# Side-chain swaps at a nanobody interface

The target is a carboxypeptidase regulatory-like domain-containing protein from an Acidobacteriota bacterium.

Target sequence: MWNRRRLLACLLLGSSSLWAKKKKKKAAKDENLGLLTGTVFQSSGFSLPGAKVTATAEDDPKVKFETISDGRGEFSFRAPAGAEPGSARRYKVRAEAKGFQPGEKSADVYLAQRTNMNLLLSPEKAQ

Starting nanobody, numbered sequentially along the chain: QVQLQESGGGLVQAGGSLRLSCAASGTIPSFAVSGWYRQAPGKEREFVATIDDDGETFYADSVKGRFTISRDNAKNTVYLQMNSLKPEDTAVYYCAVMEGGGRPPDYWGQGTQVTVSS

Folding the sequences together gives this model.
Amino acid sequence: MWNRRRLLACLLLGSSSLWAKKKKKKAAKDENLGLLTGTVFQSSGFSLPGAKVTATAEDDPKVKFETISDGRGEFSFRAPAGAEPGSARRYKVRAEAKGFQPGEKSADVYLAQRTNMNLLLSPEKAQ
Amino acid sequence: QVQLQESGGGLVQAGGSLRLSCAASGTIPSFAVSGWYRQAPGKEREFVATIDDDGETFYADSVKGRFTISRDNAKNTVYLQMNSLKPEDTAVYYCAVMEGGGRPPDYWGQGTQVTVSS
């Protein structure tokens, strides 16, 4: 009886401690955000609405965000920045749209700063 | 506010070359896309070339291999080198700058005439 209750208390405390660690890590990660914003263009310079835009951290593929460019071709992410002040976290940003070749560009995200970038997609050749 | 001024247009014989320049009167944002467009009499304005902030270039099929877009950030100037010119290249050439989200481009030049004689 005593050992089972101590085991349950240890497991609950362990789970609570792990959950608190995970929650603290997530909260710190959310507070270490930068703004990554831009526009998807056709290679002709006209905006491209409805493009799927994916940002993946180059140092951790599990850090990944996805959105759709809006009616003006614009996209934005609030993404984890570099862990230290003044350091960047690098993202590979990829855009995909029907009728266009995919485009890809790297961008550096800094704490509490806006990073502007653009992606130009070339049309697929007509058959 | 940015104002764009084209120069370098003129009359040239077929097979000749011209270099167009587009000088900005202000600072072009480092993320901006720059481009060249043209409009022949009785036709709609068409895309010629664009260059992005990383220096990646894009061309209309009709000019690939003959025209080269480039940018000099220190001079705040965008160039279009036009080689092997043909009579069908005759048009008013416009430079434009896109900062994002705009249709049409955010800034346009007044245009420069290019005339290619046979």
């Amino acid at each position: 009886m005593w050992n089972r209750r101590r085991l349950l208390a240890c497991l609950l405390l362990g789970s609570s401690s792990l959950w608190a660690k995970k929650k603290k890590k997530k909260a710190a990660k959310d507070e270490n955000l930068g703004l990554l914003t831009g526009t998807v263009f056709q290679s002709s310079g006209f905006s491209l609405p409805g493009a799927k835009v994916t940002a993946t951290a180059e140092d951790d593929p599990k850090v990944k965000f996805e959105t759709i460019s809006d009616g003006r071709g614009e996209f934005s992410f609030r993404a984890p920045a570099g862990a230290e002040p003044g350091s960047a976290r690098r993202y590979k940003v990829r855009a995909e749209a029907k009728g266009f070749q995919p485009g890809e560009k790297s961008a550096d995200v800094y704490l509490a700063q806006r990073t502007n970038m653009n992606l130009l997609l070339s049309p697929e050749k007509a058959q | 506010q940015v104002q764009l001024q084209e120069s370098g247009g003129g009359l040239v014989q077929a097979g000749g070359s011209l270099r167009l320049s587009c000088a900005a009167s202000g600072t072009i944002p480092s993320f901006a896309v720059s481009g060249w467009y043209r409009q022949a009499p009785g036709k709609e304005r068409e895309f010629v070339a664009t260059i992005d902030d990383d220096g990646e270039t894009f061309y209309a099929d009709s000019v690939k291999g003959r025209f080269t877009i480039s940018r000099d950030n220190a001079k705040n100037t965008v160039y279009l080198q036009m080689n092997s010119l043909k009579p069908e290249d005759t048009a008013v050439y416009y430079c434009a700058v896109m900062e994002g989200g705009g249709r049409p481009p955010d800034y346009w030049g007044q245009g420069t005439q290019v005339t290619v004689s046979s």

All structures and binding effects described here are computed, and none has been tested experimentally.

## CDR3 and its neighboring loops

Step 1 makes the swap R103Y, and the nanobody is predicted to bind far worse. Its Arg103, in CDR3, has no steady partner on the target, yet with tyrosine there the complex cannot be modeled reliably. Lost contacts at this position therefore cannot explain the result.

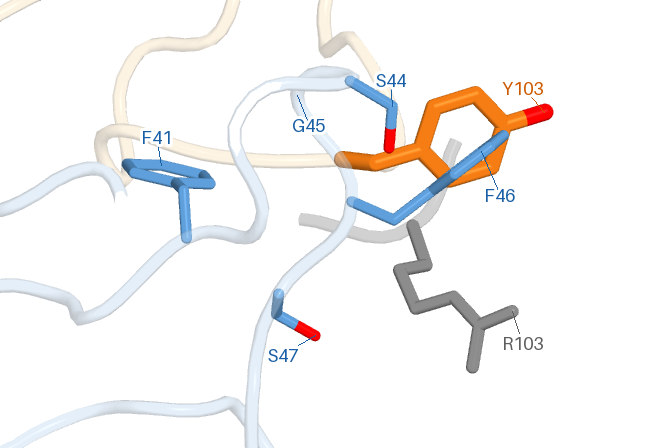
R103Y overlaid on the earlier pose near target Phe46 and Ser47, with the old side chain gray, the new one orange and target residues blue. Here and below, any dashes link polar atoms that lie close in one sampled model; the discussion ignores those that don't recur across predictions.

Step 2, D54R/G100L, brings a large predicted loss. Asp54 in CDR2 lies against target Lys105, while Gly100 in CDR3 only grazes target Thr39 and Phe41. Arginine might repel the lysine and leucine might crowd the loop, but the binding geometry becomes too uncertain to check either idea.

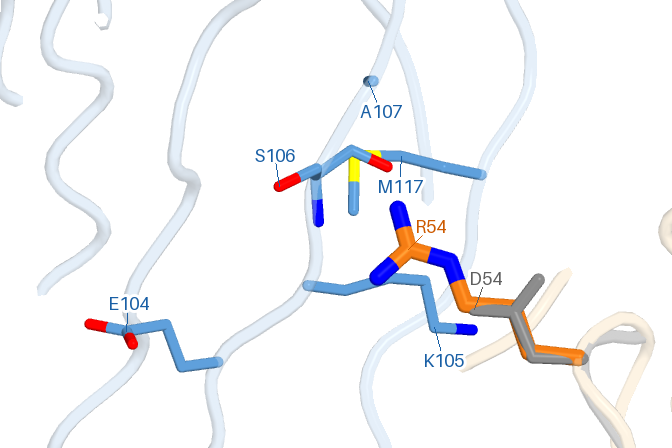
D54R overlaid on the earlier pose near target Glu104 and Lys105.

In step 3, M98V/G102H/R103F is strongly disfavored by the calculation. Of these CDR3 residues, only Met98 has a steady contact, with target Phe41. The shorter valine may not reach that ring, although the variant has no dependable placement.

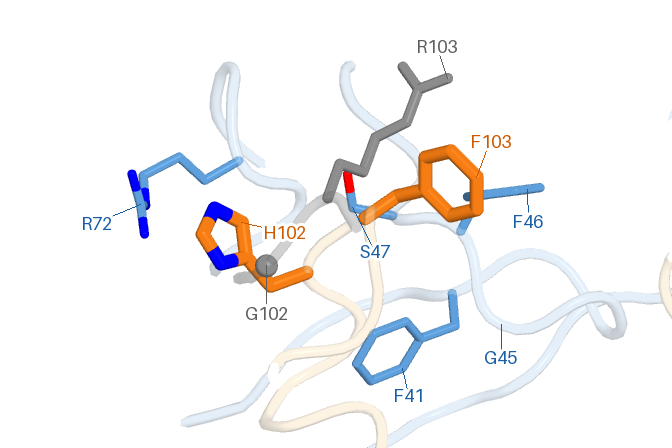
R103F and G102H overlaid on the earlier pose near target Phe46, Ser47 and Arg72.

With F31L/D54N/G101P, step 4 is expected to give a much weaker binder, and its docking is unresolved. In the current lead, Phe31 of CDR1 rests on target Asn116 and hydrogen-bonds through its backbone to target Asn118, while the Gly101 backbone bonds to target Thr39. Proline lacks an amide hydrogen and could disrupt that last bond; asparagine also removes a negative charge beside target Lys105.

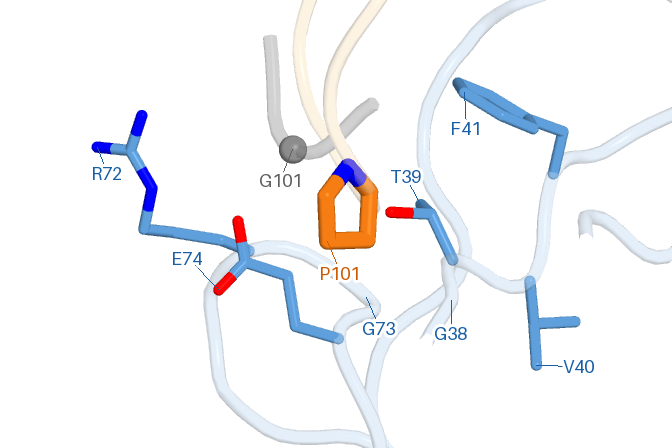
G101P overlaid on the earlier pose near target Thr39, Phe41 and Glu74.

Step 5 combines D54N/M98F/G102T and is predicted to be very harmful. It again neutralizes Asp54, replaces the flexible methionine against target Phe41 with a rigid ring, and restricts the backbone at Gly102. No convincing complex emerges to separate these effects.

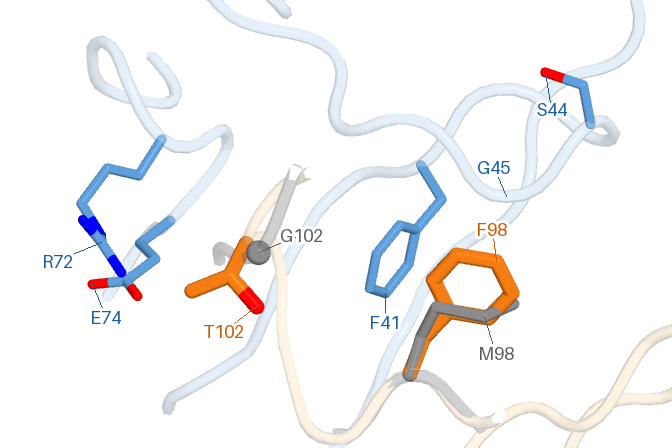
M98F and G102T overlaid on the earlier pose near target Phe41, Gly45 and Arg72.

For step 6, F58Y/G101L/R103K, binding is predicted to be much worse. Phe58 in CDR2 covers target Ser43 and Leu120, where an added hydroxyl may be awkward, and leucine adds bulk where Gly101 meets target Thr39. The variant's position is uncertain, so the starting design remains the current lead.

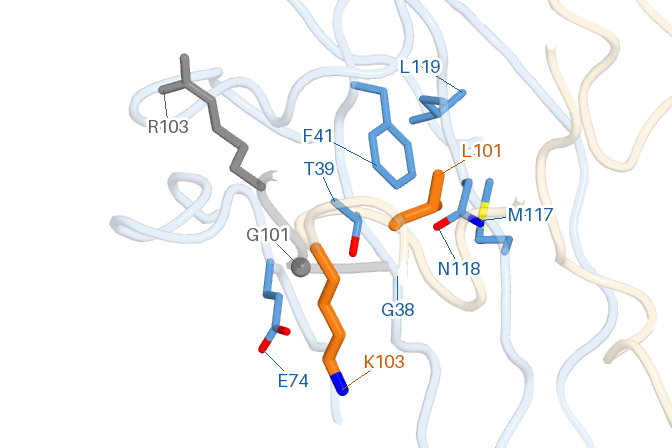
G101L and R103K overlaid on the earlier pose near target Thr39, Phe41 and Asn118.

## The target's Lys105 strand and Ser47 loop

Step 7 makes the swap E56R, and the nanobody is predicted to bind better. Glu56 in CDR2 has no steady partner, whereas Arg56 hydrogen-bonds to the backbone of target Glu104. Val33 in CDR1 also gains contact with target Asn118. These additions may outweigh the cost of placing a positive charge near target Lys105. This variant becomes the current lead.

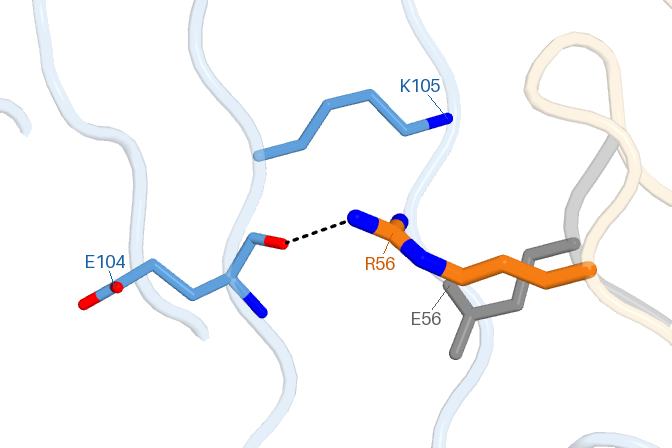
E56R beside target Glu104 and Lys105.

Step 8, F31Y/R103Y/P104G, gives a predicted gain. Tyr31 preserves the contacts with target Asn116 and Asn118. Where Arg103 merely brushed target Glu74, Tyr103 lies against target Arg72 and makes two hydrogen bonds with target Ser47, one of them backbone to backbone. Gly104 lightly touches target residues 45 to 47, which Pro104 did not steadily reach. Elsewhere, Val33 leaves target Asn118, Asp52 leaves target Leu120, and Asp54 loses a salt bridge to target Lys105.

R103Y alone was disfavored in step 1, so context matters. Replacing the rigid proline with glycine may let CDR3 settle against the target's loop, but Tyr31 and Arg56 could also contribute. All three swaps are carried forward.

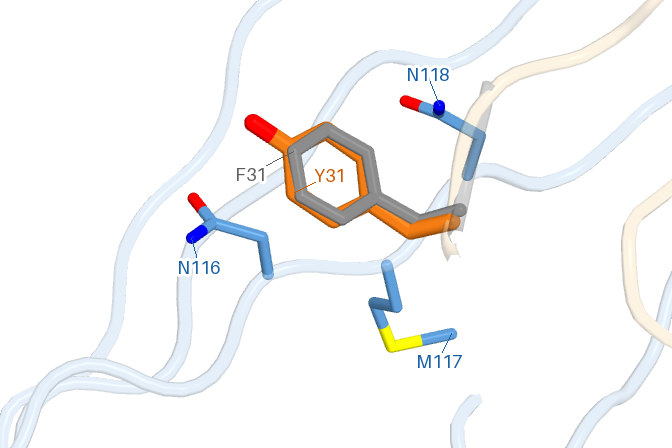
F31Y beside target Asn116, Met117 and Asn118.

In step 9, D52E is predicted to bind far worse. Like Asp52 in CDR2, the longer glutamate forms a salt bridge with target Lys105. It also touches target Leu120 and bonds to its backbone, while the nanobody's Phe58 gains target Ser122. These contacts do not explain the loss: even a swap that conserves charge and adds interactions can be disfavored.

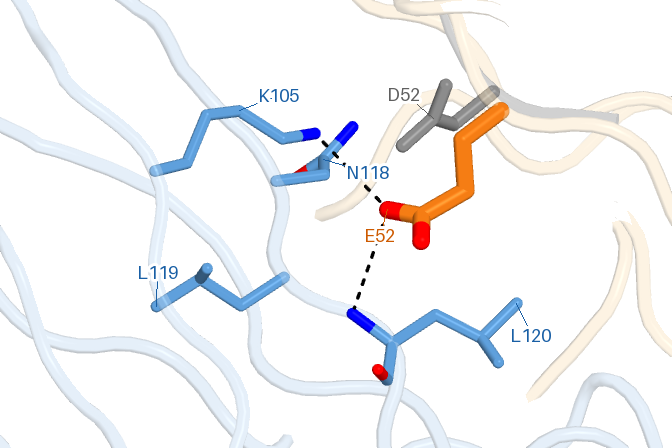
D52E near target Lys105, Asn118 and Leu120.

The calculation strongly disfavors step 10, R56H/G101L/P105K, and the nanobody shifts on the target. His56 loses the bond to target Glu104, and the nanobody's new Lys105 gives up the contact proline made with target Phe46. Leu101 keeps the backbone bond to target Thr39 and touches target Gly38, but loses glycine's bond to target Arg72. Tyr103 loses target Arg72 and its backbone pairing with target Ser47, and Met98 leaves target Gly45. A loosened CDR3 grip is a plausible cause.

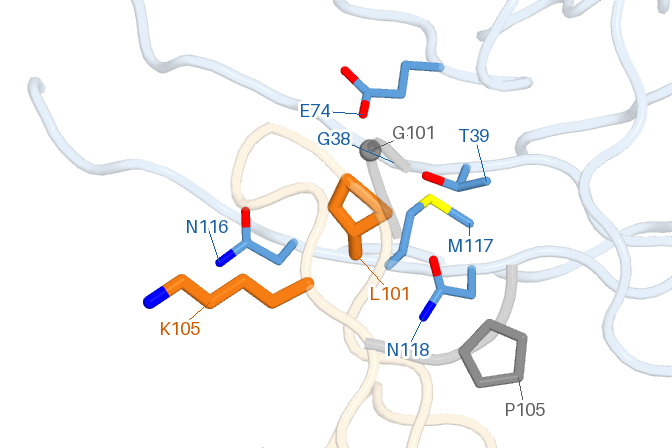
G101L and P105K, with the old binder overlaid on the new pose, near target Gly38, Thr39 and Asn118.

## Around target Leu120 and the interface rim

Step 11, V33I, is expected to give a weaker binder. Isoleucine keeps valine's contact with target Leu120 and reaches target Asn118. The nanobody's Thr50 and Pro105 also gain contacts, with target Leu120 and Gly45 respectively. However, Thr50 loses its hydrogen bond to the backbone of target Ser43, and Phe58 leaves that serine. One extra carbon may be enough to unsettle this part of the fit.

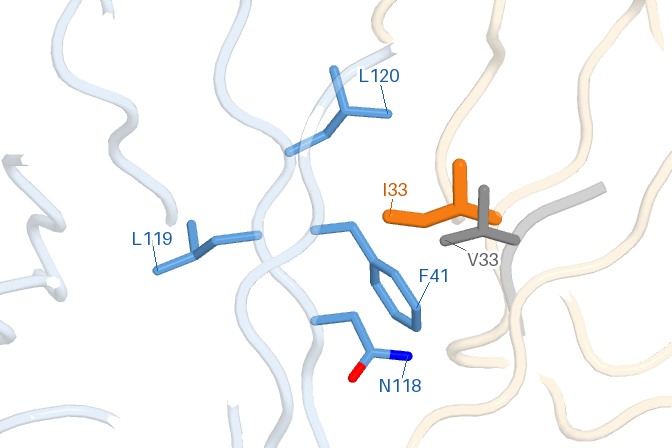
V33I near target Phe41, Asn118 and Leu120.

A large predicted loss follows D53G/R56W in step 12. In CDR2, glycine cannot reproduce the salt bridge from Asp53 to target Lys105, and tryptophan replaces the arginine bonded to target Glu104. Both changes could weaken this polar patch, though the variant cannot be placed with confidence.

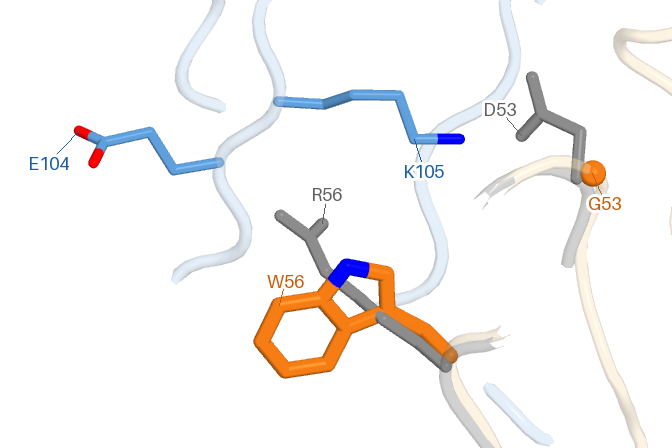
R56W and D53G overlaid on the earlier pose near target Glu104 and Lys105.

Step 13, Y31E/Y103W, is predicted to be very harmful and yields no trustworthy arrangement. Glutamate removes the nanobody's ring from target Asn116, while tryptophan enlarges the one against target Arg72. Either change might also displace the backbone bonds these positions make to target Asn118 and Ser47.

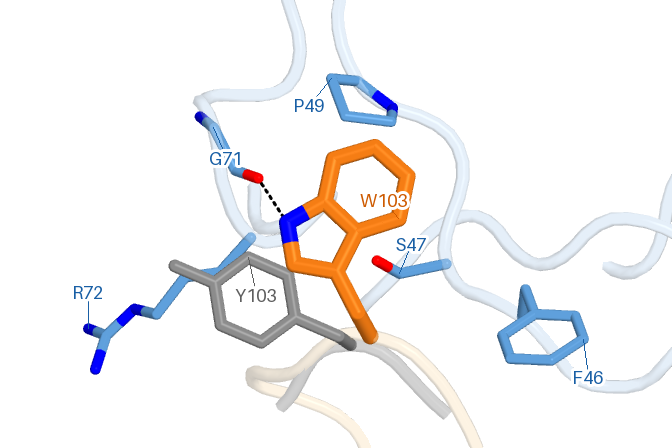
Y103W near target Phe46, Ser47 and Arg72.

In step 14, S34M/T57A is favored by the calculation. Neither position 34 in CDR1 nor position 57 in CDR2 has a steady target contact before or after, so contacts do not explain the gain. An indirect effect on loop support is possible. Both swaps join the current lead.

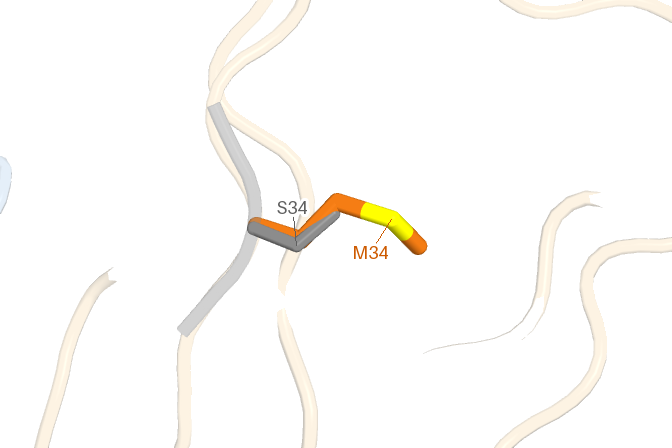
S34M, with no target residue close enough to be drawn.

## The CDR3 glycines and the CDR2 face

Step 15, G101A/G104A, is expected to give a much weaker binder. Ala101 loses glycine's backbone bond to target Thr39 and only skims target Glu74, while Ala104 retains just a light touch on target Phe46. Tyr103 gains that phenylalanine but loses target Arg72 and one bond to target Ser47. The loop may need glycine's small size or backbone freedom at one or both positions.

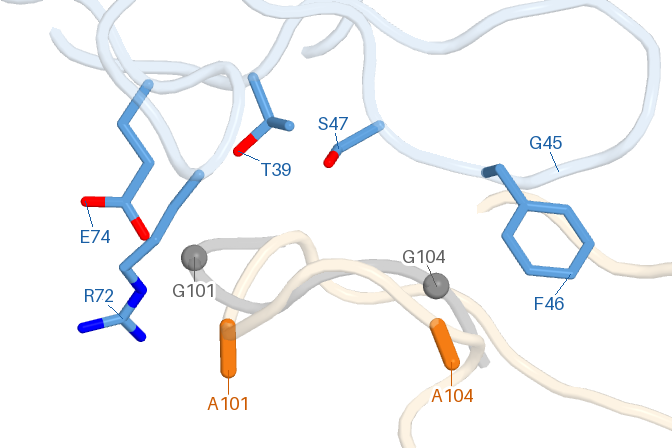
G101A and G104A near target Thr39, Phe46, Ser47 and Glu74.

With Y31N/G100Y/G101Y in step 16, binding is predicted to be far worse. The swaps remove the ring against target Asn116 and put two large rings where nanobody glycines approach target Thr39. Crowding is plausible, but the modeled complex is too uncertain to show it.

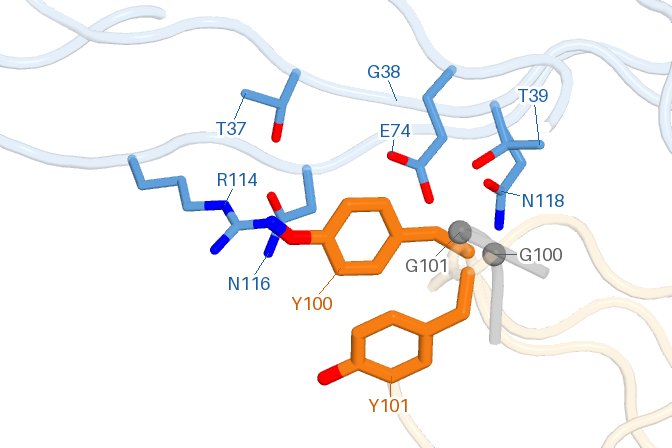
G101Y and G100Y near target Thr39, Glu74 and Asn118.

Step 17, D52V/F58I, gives a large predicted loss. Val52 touches target Leu120 but cannot form aspartate's salt bridge with target Lys105. Ile58 keeps target Leu120 and trades target Ser43 for Ser122. Framework Tyr37 gains contacts with target Ser43 and Ser44, and the nanobody's Pro105 reaches target Gly45. These apparently fail to offset the missing salt bridge and three other lost links from the nanobody: Val33 to Leu120, Phe47 to Ser44 and Thr50 to Ser43.

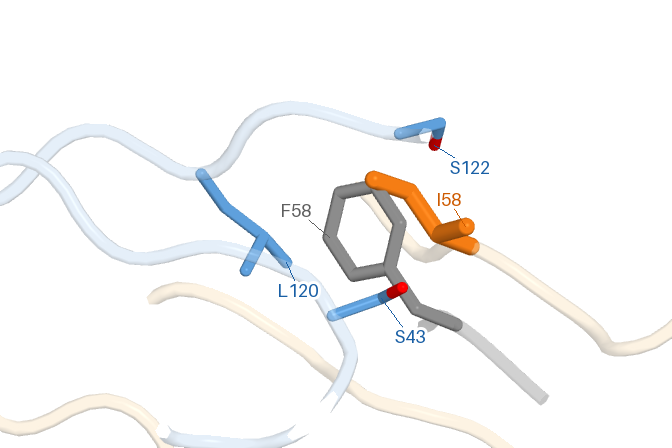
F58I near target Ser43, Leu120 and Ser122.

## What this target wants from a binder

The best design overall comes from step 14 and carries F31Y/S34M/E56R/T57A/R103Y/P104G. It has a confidently modeled interface and is predicted to bind far better than the starting nanobody.

Final sequence: QVQLQESGGGLVQAGGSLRLSCAASGTIPSYAVMGWYRQAPGKEREFVATIDDDGRAFYADSVKGRFTISRDNAKNTVYLQMNSLKPEDTAVYYCAVMEGGGYGPDYWGQGTQVTVSS

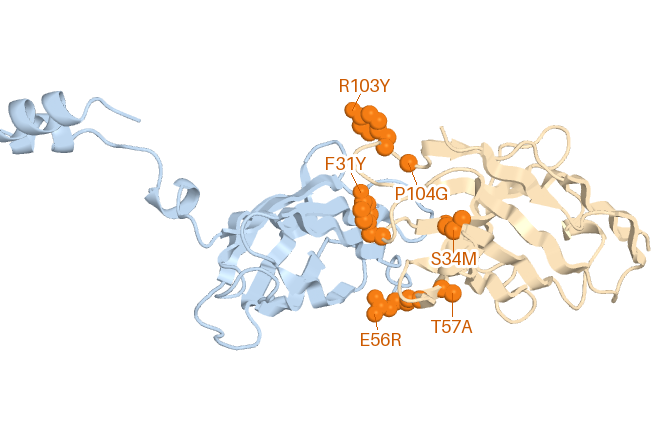
The whole final complex, with the target pale blue, the nanobody pale orange and side chains that differ from the start as orange spheres.

On the target's strands, the predictions favor a snug nonpolar fit: nanobody Val33 and Met98 against target Phe41, Val33 and Phe58 against target Leu120, and an aromatic residue at nanobody position 31 against target Asn116. Target Lys105 is met by the short acids Asp52 and Asp53. Arginine is favored over glutamate at nanobody position 56, although its bond to target Glu104 is not among the final model's steady contacts.

Along the target's loop from Ser43 to Ser47, the predictions favor backbone hydrogen bonds and close packing. The nanobody's Thr50 and Tyr37 bond to the backbone of target Ser43 and Ser44, its Phe47 covers both serines, and its Pro105 rests on target Phe46. Tyr103 engages target Ser47 and Arg72, and is favored only in designs that also carry Tyr31, Arg56 and Gly104.

The calculation argues against lengthening the nanobody's Val33 or Asp52, each of which was changed alone. It also suggests keeping the acids near target Lys105 and avoiding side chains on the CDR3 glycines, especially Gly101 beside target Thr39, though that evidence comes only from combined swaps.